The binder covers a patch of strands and loops, with a short piece of helix alongside, on a DUF6497 family protein from Alloyangia pacifica (the sequence may be just one domain). It is a 92-residue minibinder with four strands and a helix.

Target: MTPGLATAQEESAVAVPSGMPVTFYEALAESATVQRFRFLAPQIGGAAPRSFDEVAADMQHLCDSFALPRVGQSGVIPELIVISFMAEPVDAGVMSPEIRQYFEAYSPRNGACVWEAF

Starting binder: QRSRESTRRIEFTVELSNGESVTVTVRIREYEVGNKPYVEPVQIRIFYDGRVVQDYVSTYKGPADEDELRRAAEAIVDYIRRAAEEILRRLQ

Folding the sequences together gives this model.
């Protein structure tokens, strides 16, 4: 076993300010200017789900600490970064109203994610 | 690609089967490729009682013609109504 190849499942878990379990699921280039980072956050679903307000800061944190470093490696900074939480895995592009999802969009500026208020 | 991009937000109300309502906001990117319009919804957000209860993303993007725009609009409205009914069911 080579240490450089043992990067799979444990690198998917990510720490967030709320302390809830979050797992990185995938990154998608939705267009030339929009990049989406999808995370599993089971605690936004279930019998006592965390509200959007409780986890909004987690999404900001993930944009700043997880997404920005990764888009910077591509050499082309997107106009928007979207951070998505889903309570259970949902295939990209599949509408599943039964599965709780939250997300926010940010504009990368000066090395930070600026929340996009319309 | 030539970018005459803009972002705008659309807000509307959806009446549910029990007589209650939800507010829906849609954040849309609009742009042109070779003089053809494209629409890229980047966020569909559902509010109940003033609070965010659900977000979705539509995957409708690409060249828009009259028939595709009509089908997309109908599918989005149907999807939003169904999603809001499910969310309200879970809040009960």
């Amino acid at each position: 076993m080579t240490p450089g190849l043992a990067t799979a499942q444990e690198e998917s878990a990510v720490a967030v300010p709320s302390g809830m379990p979050v797992t990185f699921y995938e990154a998608l280039a939705e267009s030339a200017t929009v990049q989406r980072f999808r995370f599993l956050a089971p605690q936004i679903g279930g019998a006592a789900p965390r509200s959007f307000d409780e986890v909004a800061a987690d999404m900001q944190h993930l944009c700043d600490s997880f997404a920005l470093p990764r888009v910077g490696q591509s050499g082309v900074i997107p106009e928007l970064i979207v951070i998505s939480f889903m309570a259970e895995p949902v295939d990209a592009g599949v509408m599943s109203p039964e599965i709780r999802q939250y997300f926010e969009a940010y504009s990368p500026r000066n090395g930070a994610c600026v929340w996009e208020a319309f | 690609q030539r970018s005459r991009e803009s972002t705008r937000r659309i807000e509307f109300t959806v009446e549910l089967s029990n007589g209650e309502s939800v507010t829906v906001t849609v954040r849309i990117r609009e742009y042109e490729v070779g003089n053809k319009p494209y629409v890229e919804p980047v966020q569909i957000r559902i509010f109940y009682d003033g609070r965010v209860v659900q977000d979705y993303v539509s995957t409708y993007k690409g060249p828009a013609d009259e028939d595709e725009l009509r089908r997309a609009a109908e599918a989005i409205v149907d999807y939003i109504r169904r999603a809001a009914e499910e969310i309200l069911r879970r809040l009960q």

At the outset, the binder's fourth strand runs along target residues Gln101 to Phe103, and its first two strands reach target Phe118. All structures here are computed, and every effect on binding comes from a calculated interface score rather than a measurement. Each design is made from the incumbent, the best so far, and compared with it.

## Design 1: Arg82→Lys

With Arg82→Lys, predicted binding is essentially unchanged. Neither side chain makes a steady target contact from this position on the binder's helix, and both are long and positive, so there is probably little to gain or lose. The starting design remains the incumbent.

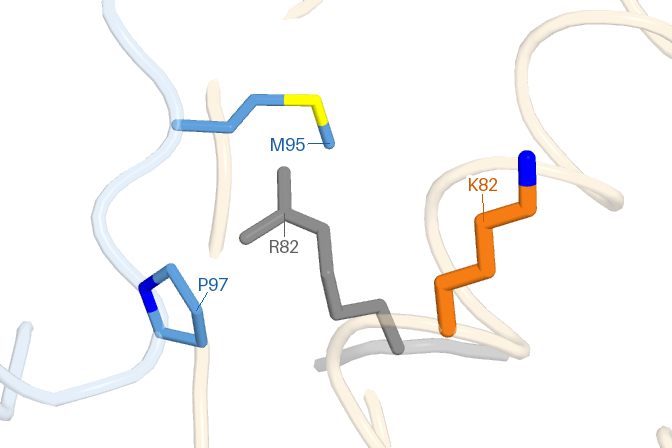
Arg82→Lys near target Met95 and Pro97, with the old side chain gray, the new one orange and target residues blue. The close-ups each come from a single predicted structure, whose polar contacts are dashed; a bond that most other predictions lack is treated as absent in the text.

## Design 2: Glu40→Leu/Lys61→Leu

Glu40→Leu/Lys61→Leu gives a poorer predicted binder. Binder Glu40 hydrogen-bonds to target Ser31, though it sits near the like charge of target Glu30, while binder Lys61 has no stable contact. The variant cannot be placed reliably on the target. Two leucines may be a poor match for this polar loop, but their effects cannot be separated, and both are dropped.

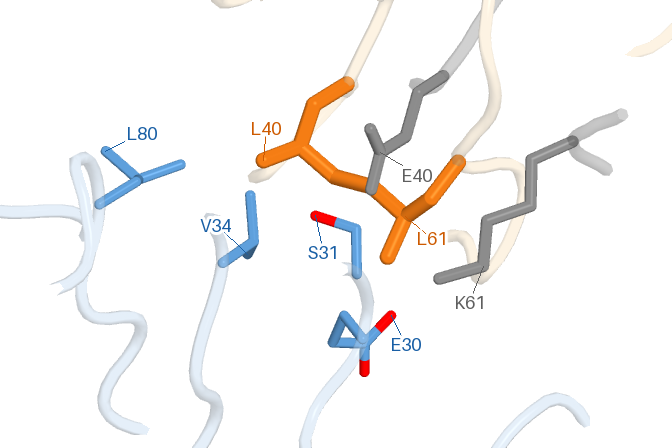
Glu40→Leu/Lys61→Leu with target Glu30, Ser31, Val34 and Leu80.

## Design 3: Arg9→Phe

Arg9→Phe underperforms in silico. On the binder's first strand, Arg9 only grazes target Phe118. A phenylalanine could in principle stack against that ring, but no dependable binding arrangement emerges. So faint an original contact does not explain the loss. Arg9 stays.

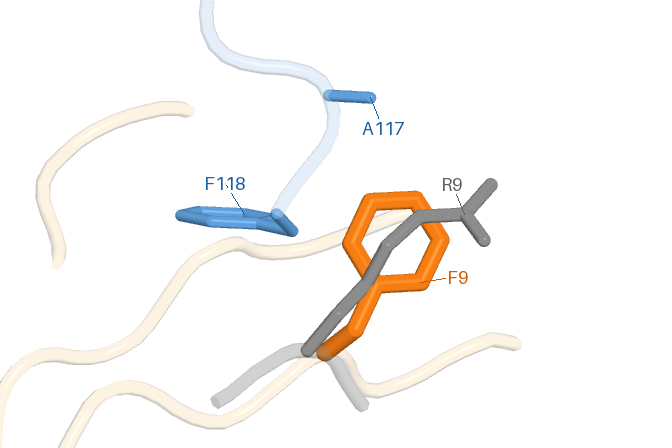
Arg9→Phe beside target Ala117 and Phe118.

## Design 4: Asp55→Glu

The predicted effect of Asp55→Glu is negative. Asp55, on the binder's fourth strand, pairs backbone to backbone with target Gln101, lies against Tyr102 and Phe103, and hydrogen-bonds to the Phe103 backbone. Glutamate keeps the charge, yet the pose becomes uncertain. Its extra methylene probably pushes the carboxylate out of a closely fitted position, so the incumbent stands.

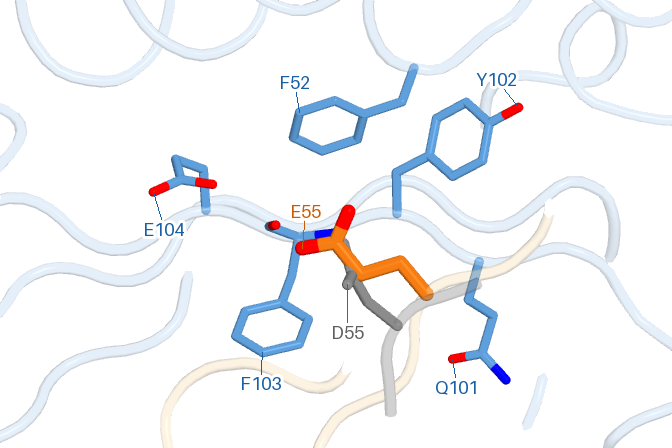
Asp55→Glu with target Phe52 and Gln101 to Glu104.

## Design 5: Arg27→Asp

Arg27→Asp is inferior by the score. Arg27 reaches from the binder's second strand to rest on target Phe118, and with aspartate the model finds no convincing placement. Arginine's long chain and flat, positive tip suit an aromatic neighbor, whereas aspartate is short and brings negative charge toward an acidic part of the target. The edit is discarded.

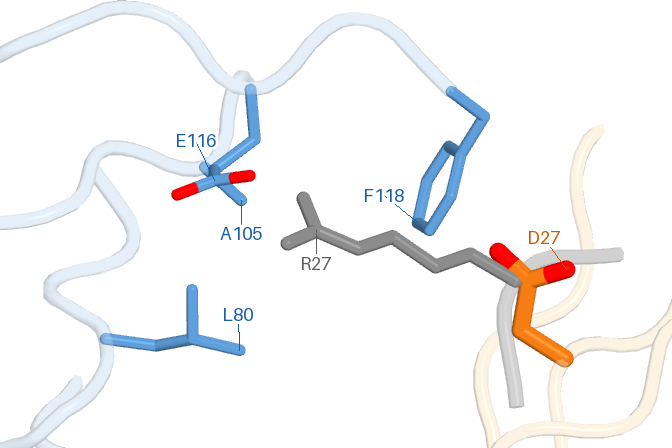
Arg27→Asp, laid onto the earlier pose, with target Leu80, Ala105, Glu116 and Phe118.

## Design 6: Gln43→Arg

Predicted binding is reduced by Gln43→Arg. Gln43, on the binder's third strand, touches target Phe103 and hydrogen-bonds to its backbone. The arginine variant has no well-defined pose. It may be too long for this spot, and it puts a positive charge right beside binder Arg45. Glutamine is retained.

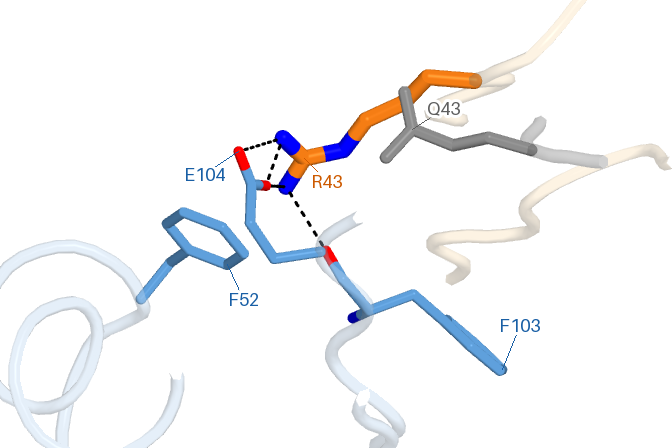
Gln43→Arg near target Phe52, Phe103 and Glu104.

## Design 7: Gln54→Leu

Gln54→Leu makes a poorer predicted binder. From the binder's fourth strand, Gln54 hydrogen-bonds to the backbone of target Ile99 and leans on Arg100. Leucine is similar in size but has no polar group to offer that backbone, which may be why its complex is modelled without confidence. The incumbent is unchanged.

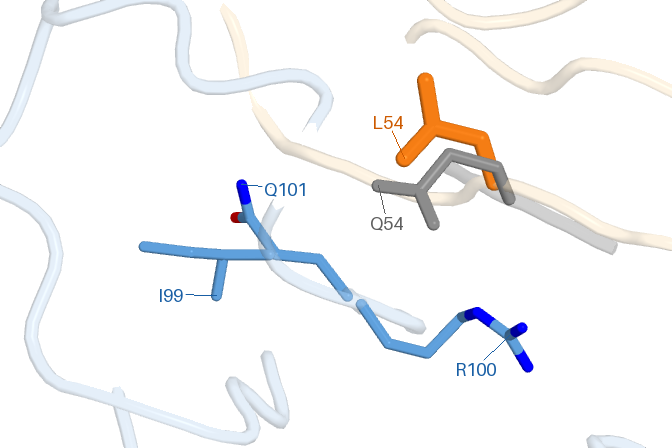
Gln54→Leu, laid onto the earlier pose, with target Ile99, Arg100 and Gln101.

## Design 8: Arg45→Gln

For Arg45→Gln, the predicted effect is negative. Arg45, on the binder's third strand, lies against target Phe52, hydrogen-bonds to the Phe103 backbone and forms a salt bridge with Glu104. Glutamine leaves the placement unresolved. Being shorter and neutral, it cannot make the salt bridge and probably falls short of the other partners. Arg45 is kept.

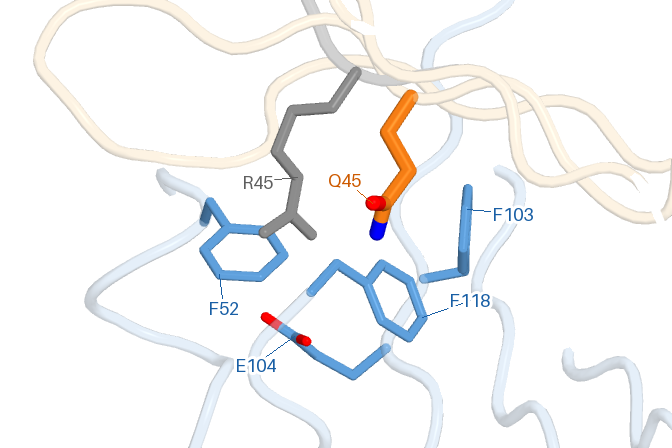
Arg45→Gln with target Phe52, Phe103, Glu104 and Phe118.

## Design 9: Val57→Ala

Val57→Ala outperforms the incumbent in silico. On the binder's fourth strand, valine touches target Arg36 and Phe103, while alanine touches only Phe103. Elsewhere, binder Arg2 gains a hydrogen bond to target Thr33, binder Arg29 gains a salt bridge with target Glu79, and binder Tyr56 leaves target Pro97. The smaller side chain seems to let the binder settle differently. This design becomes the incumbent.

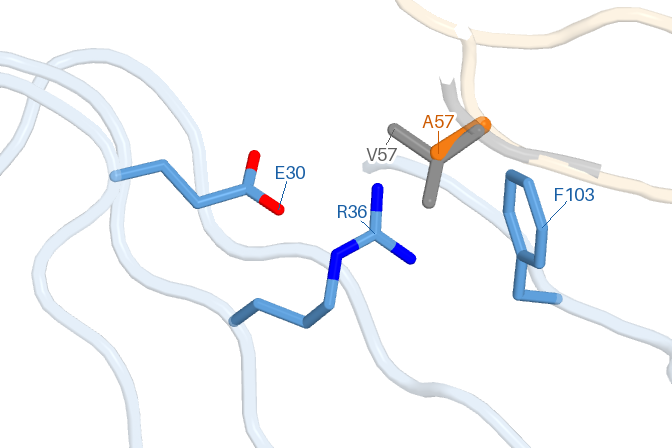
Val57→Ala with target Glu30, Arg36 and Phe103.

## Design 10: Pro41→Trp/Lys61→Asn

Predicted binding is improved with Pro41→Trp/Lys61→Asn. Pro41, on the binder's third strand, has no steady contact, and tryptophan brushes target Leu80 and Ala105. At binder position 61, lysine by now hydrogen-bonds to the backbone of target Glu30. Asparagine keeps that bond but rests on Ser31 instead of Glu30.

Binder Glu40 gains a hydrogen bond to target Thr33, and binder Tyr56 meets target Gly93 and bonds to its backbone. Meanwhile, binder Gln43 loses hold of target Phe103, and binder Arg27 gives up a salt bridge it has in the incumbent with target Glu104. A large ring near hydrophobic residues is plausibly useful, but neither edit can take the credit alone. Both are carried forward.

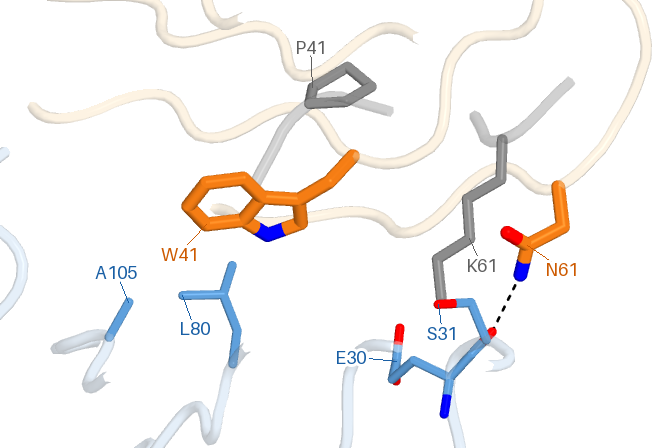
Pro41→Trp/Lys61→Asn, with the old binder laid onto the new pose, near target Glu30, Ser31, Leu80 and Ala105.

## Design 11: Gln54→Trp

Gln54→Trp is a far poorer predicted binder. In the incumbent, binder Gln54 hydrogen-bonds to the backbones of target Ile99 and Gln101, and tryptophan yields no trustworthy pose. Taken with the leucine result, this suggests that the site needs a slim amide that can both donate and accept hydrogen bonds. Gln54 stays.

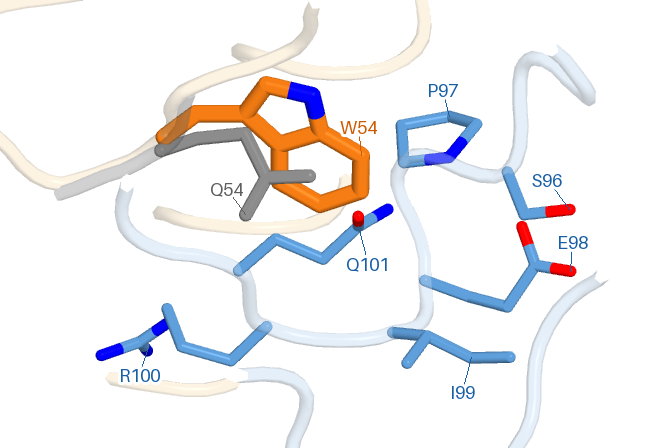
Gln54→Trp, laid onto the earlier pose, along target Ser96 to Gln101.

## Design 12: Tyr56→Trp

Tyr56→Trp is superior by the score. Tyrosine on the binder's fourth strand lies against target Gly93 and Met95 and hydrogen-bonds to the Gly93 backbone. Tryptophan preserves all of this and adds a bond to the backbone of target Val94, while binder Ala75 comes into contact with Met95. The broader ring probably covers this loop better while still offering a hydrogen-bond donor. The edit joins the incumbent.

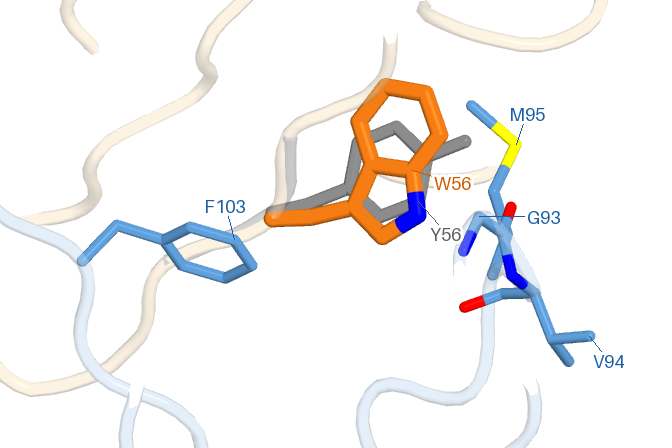
Tyr56→Trp with target Gly93, Val94, Met95 and Phe103.

## Design 13: Arg90→Lys

Arg90→Lys reduces predicted binding. Near the end of the binder's helix, Arg90 hydrogen-bonds to the backbones of target Pro97 and Glu98 and lies against Arg100 despite their like charges. Lysine makes no lasting contact. Binder Ala57 gains a backbone hydrogen bond to target Arg36, but binder Thr59 loses its bond to target Glu30. Since the charge is conserved, arginine's reach and branched hydrogen-bonding tip are the likely assets, and it is retained.

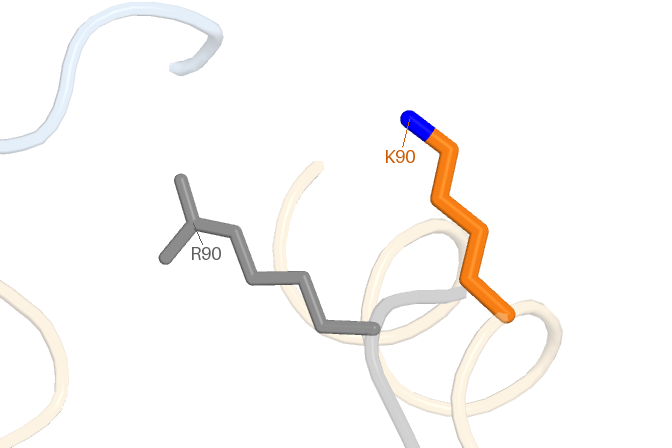
Arg90→Lys, with the old binder laid onto the new pose and no target residue close enough to be drawn.

## Design 14: Glu40→Arg

The predicted effect of Glu40→Arg is positive. Glutamate on the binder's third strand hydrogen-bonds to target Thr33 and touches Val34, whereas arginine has no steady partner. Binder Tyr31, however, now rests against target Thr33 and Glu79. The contacts at position 40 do not explain the gain, though reversing the charge may suit the acidic surroundings, which include target Glu30 and Glu79. This is the new incumbent.

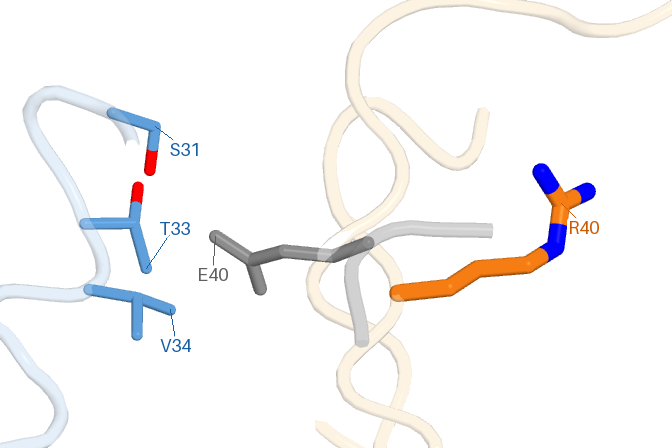
Glu40→Arg near target Ser31, Thr33 and Val34.

## Design 15: Arg27→Met/Tyr79→Ala

Arg27→Met/Tyr79→Ala underperforms by a wide margin in silico. Binder Arg27 lies on target Phe118, and Tyr79, on the binder's helix, covers target Met95 and Pro97. With both replaced, the binder has no reliable position. One edit removes a charge and the other an aromatic ring, and this design alone cannot say which matters. Neither is adopted.

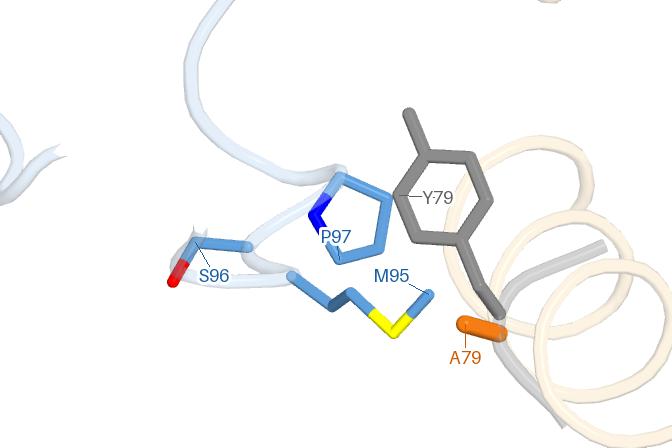
Tyr79→Ala, laid onto the earlier pose, with target Met95, Ser96 and Pro97.

## Design 16: Arg27→Met

With Arg27→Met alone, predicted binding is greatly reduced. The pose is again uncertain, although methionine is long enough that it might replace binder Arg27 against target Phe118. Since aspartate also fares poorly, the positive guanidinium group probably matters, either against the ring or near target Glu104 and Glu116. This edit is enough to account for the previous design's loss, leaving the cost of Tyr79→Ala unknown. Arg27 remains.

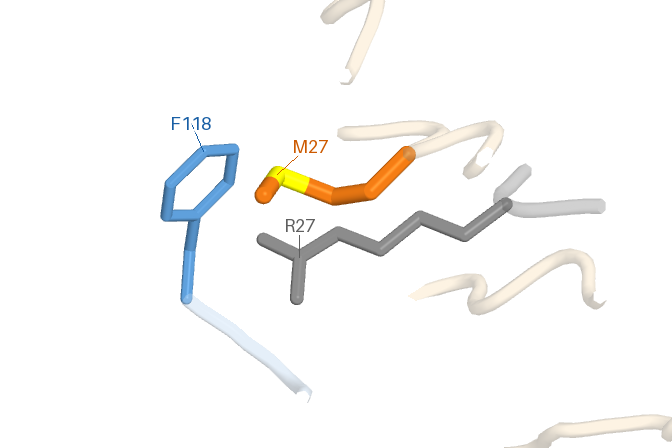
Arg27→Met beside target Phe118.

## Design 17: Arg29→Phe

Arg29→Phe is far inferior by the score. In the incumbent, Arg29 on the binder's second strand forms a salt bridge with target Glu116 and rests on Phe118. Phenylalanine touches target Leu80 and Glu116 but cannot pair charges. Binder Arg40 picks up target Val34 and Leu80, and binder Gln43 picks up Phe118, while binder Tyr31 loses target Thr33 and Glu79. The new packing apparently cannot make up for the salt bridge and the other lost contacts, so the edit is dropped.

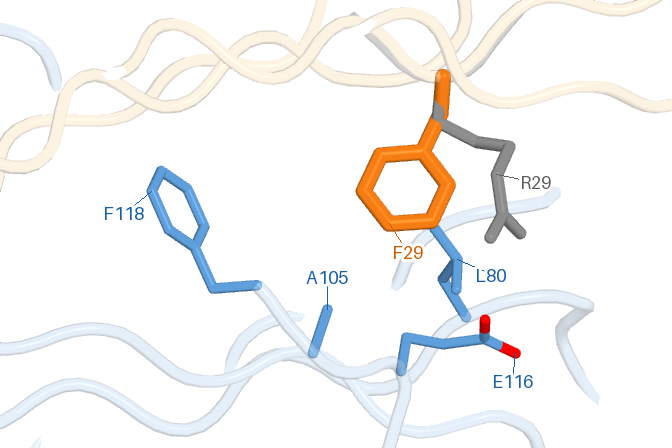
Arg29→Phe with target Leu80, Ala105, Glu116 and Phe118.

## What this target wants

The overall best is design 14, carrying Glu40→Arg/Pro41→Trp/Tyr56→Trp/Val57→Ala/Lys61→Asn. It is a far better predicted binder than the starting design, and its interface is modelled with confidence.

Final binder: QRSRESTRRIEFTVELSNGESVTVTVRIREYEVGNKPYVRWVQIRIFYDGRVVQDWASTYNGPADEDELRRAAEAIVDYIRRAAEEILRRLQ

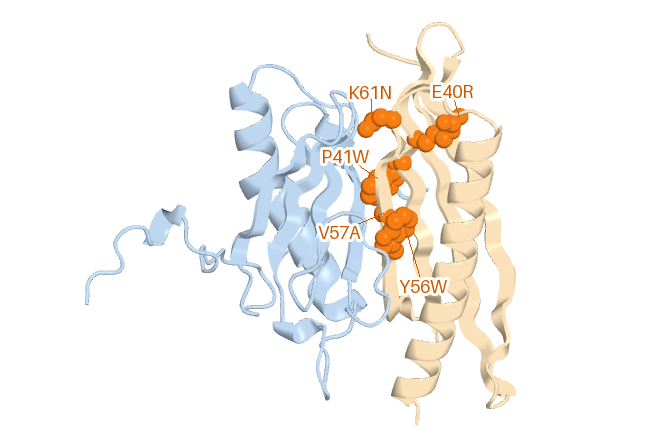
The whole final complex, with the target pale blue, the binder pale orange and the side chains that differ from the start as orange spheres.

The predictions favor a precisely fitted polar core along the backbone of target Ile99 to Phe103. On the binder, that means an amide at Gln54, a short acid at Asp55 and glutamine rather than arginine at 43, with a small Ala57 against target Phe103.

They also favor binder arginines around that core: Arg45 at target Phe52 and Glu104, Arg27 at Phe118, Arg29 at Glu116 and Phe118, and Arg90 at the backbone of Glu98. Arginine is preferred to glutamate at binder position 40 as well, though without a steady contact.

Large rings are favored where they meet nonpolar surface. Binder Trp56 covers the target loop from Gly93 to Met95, and in the final model binder Trp41 lies against target Leu80, Val82, Phe103 and Phe118. Its separate benefit is unproven, because it arrives together with Asn61, which bonds to the backbone of target Glu30.

The predictions argue against hydrophobic replacements for binder Gln54 or for the arginines near target Phe118, and against assuming that a swap is safe because it conserves charge, as Asp55→Glu and Arg90→Lys show.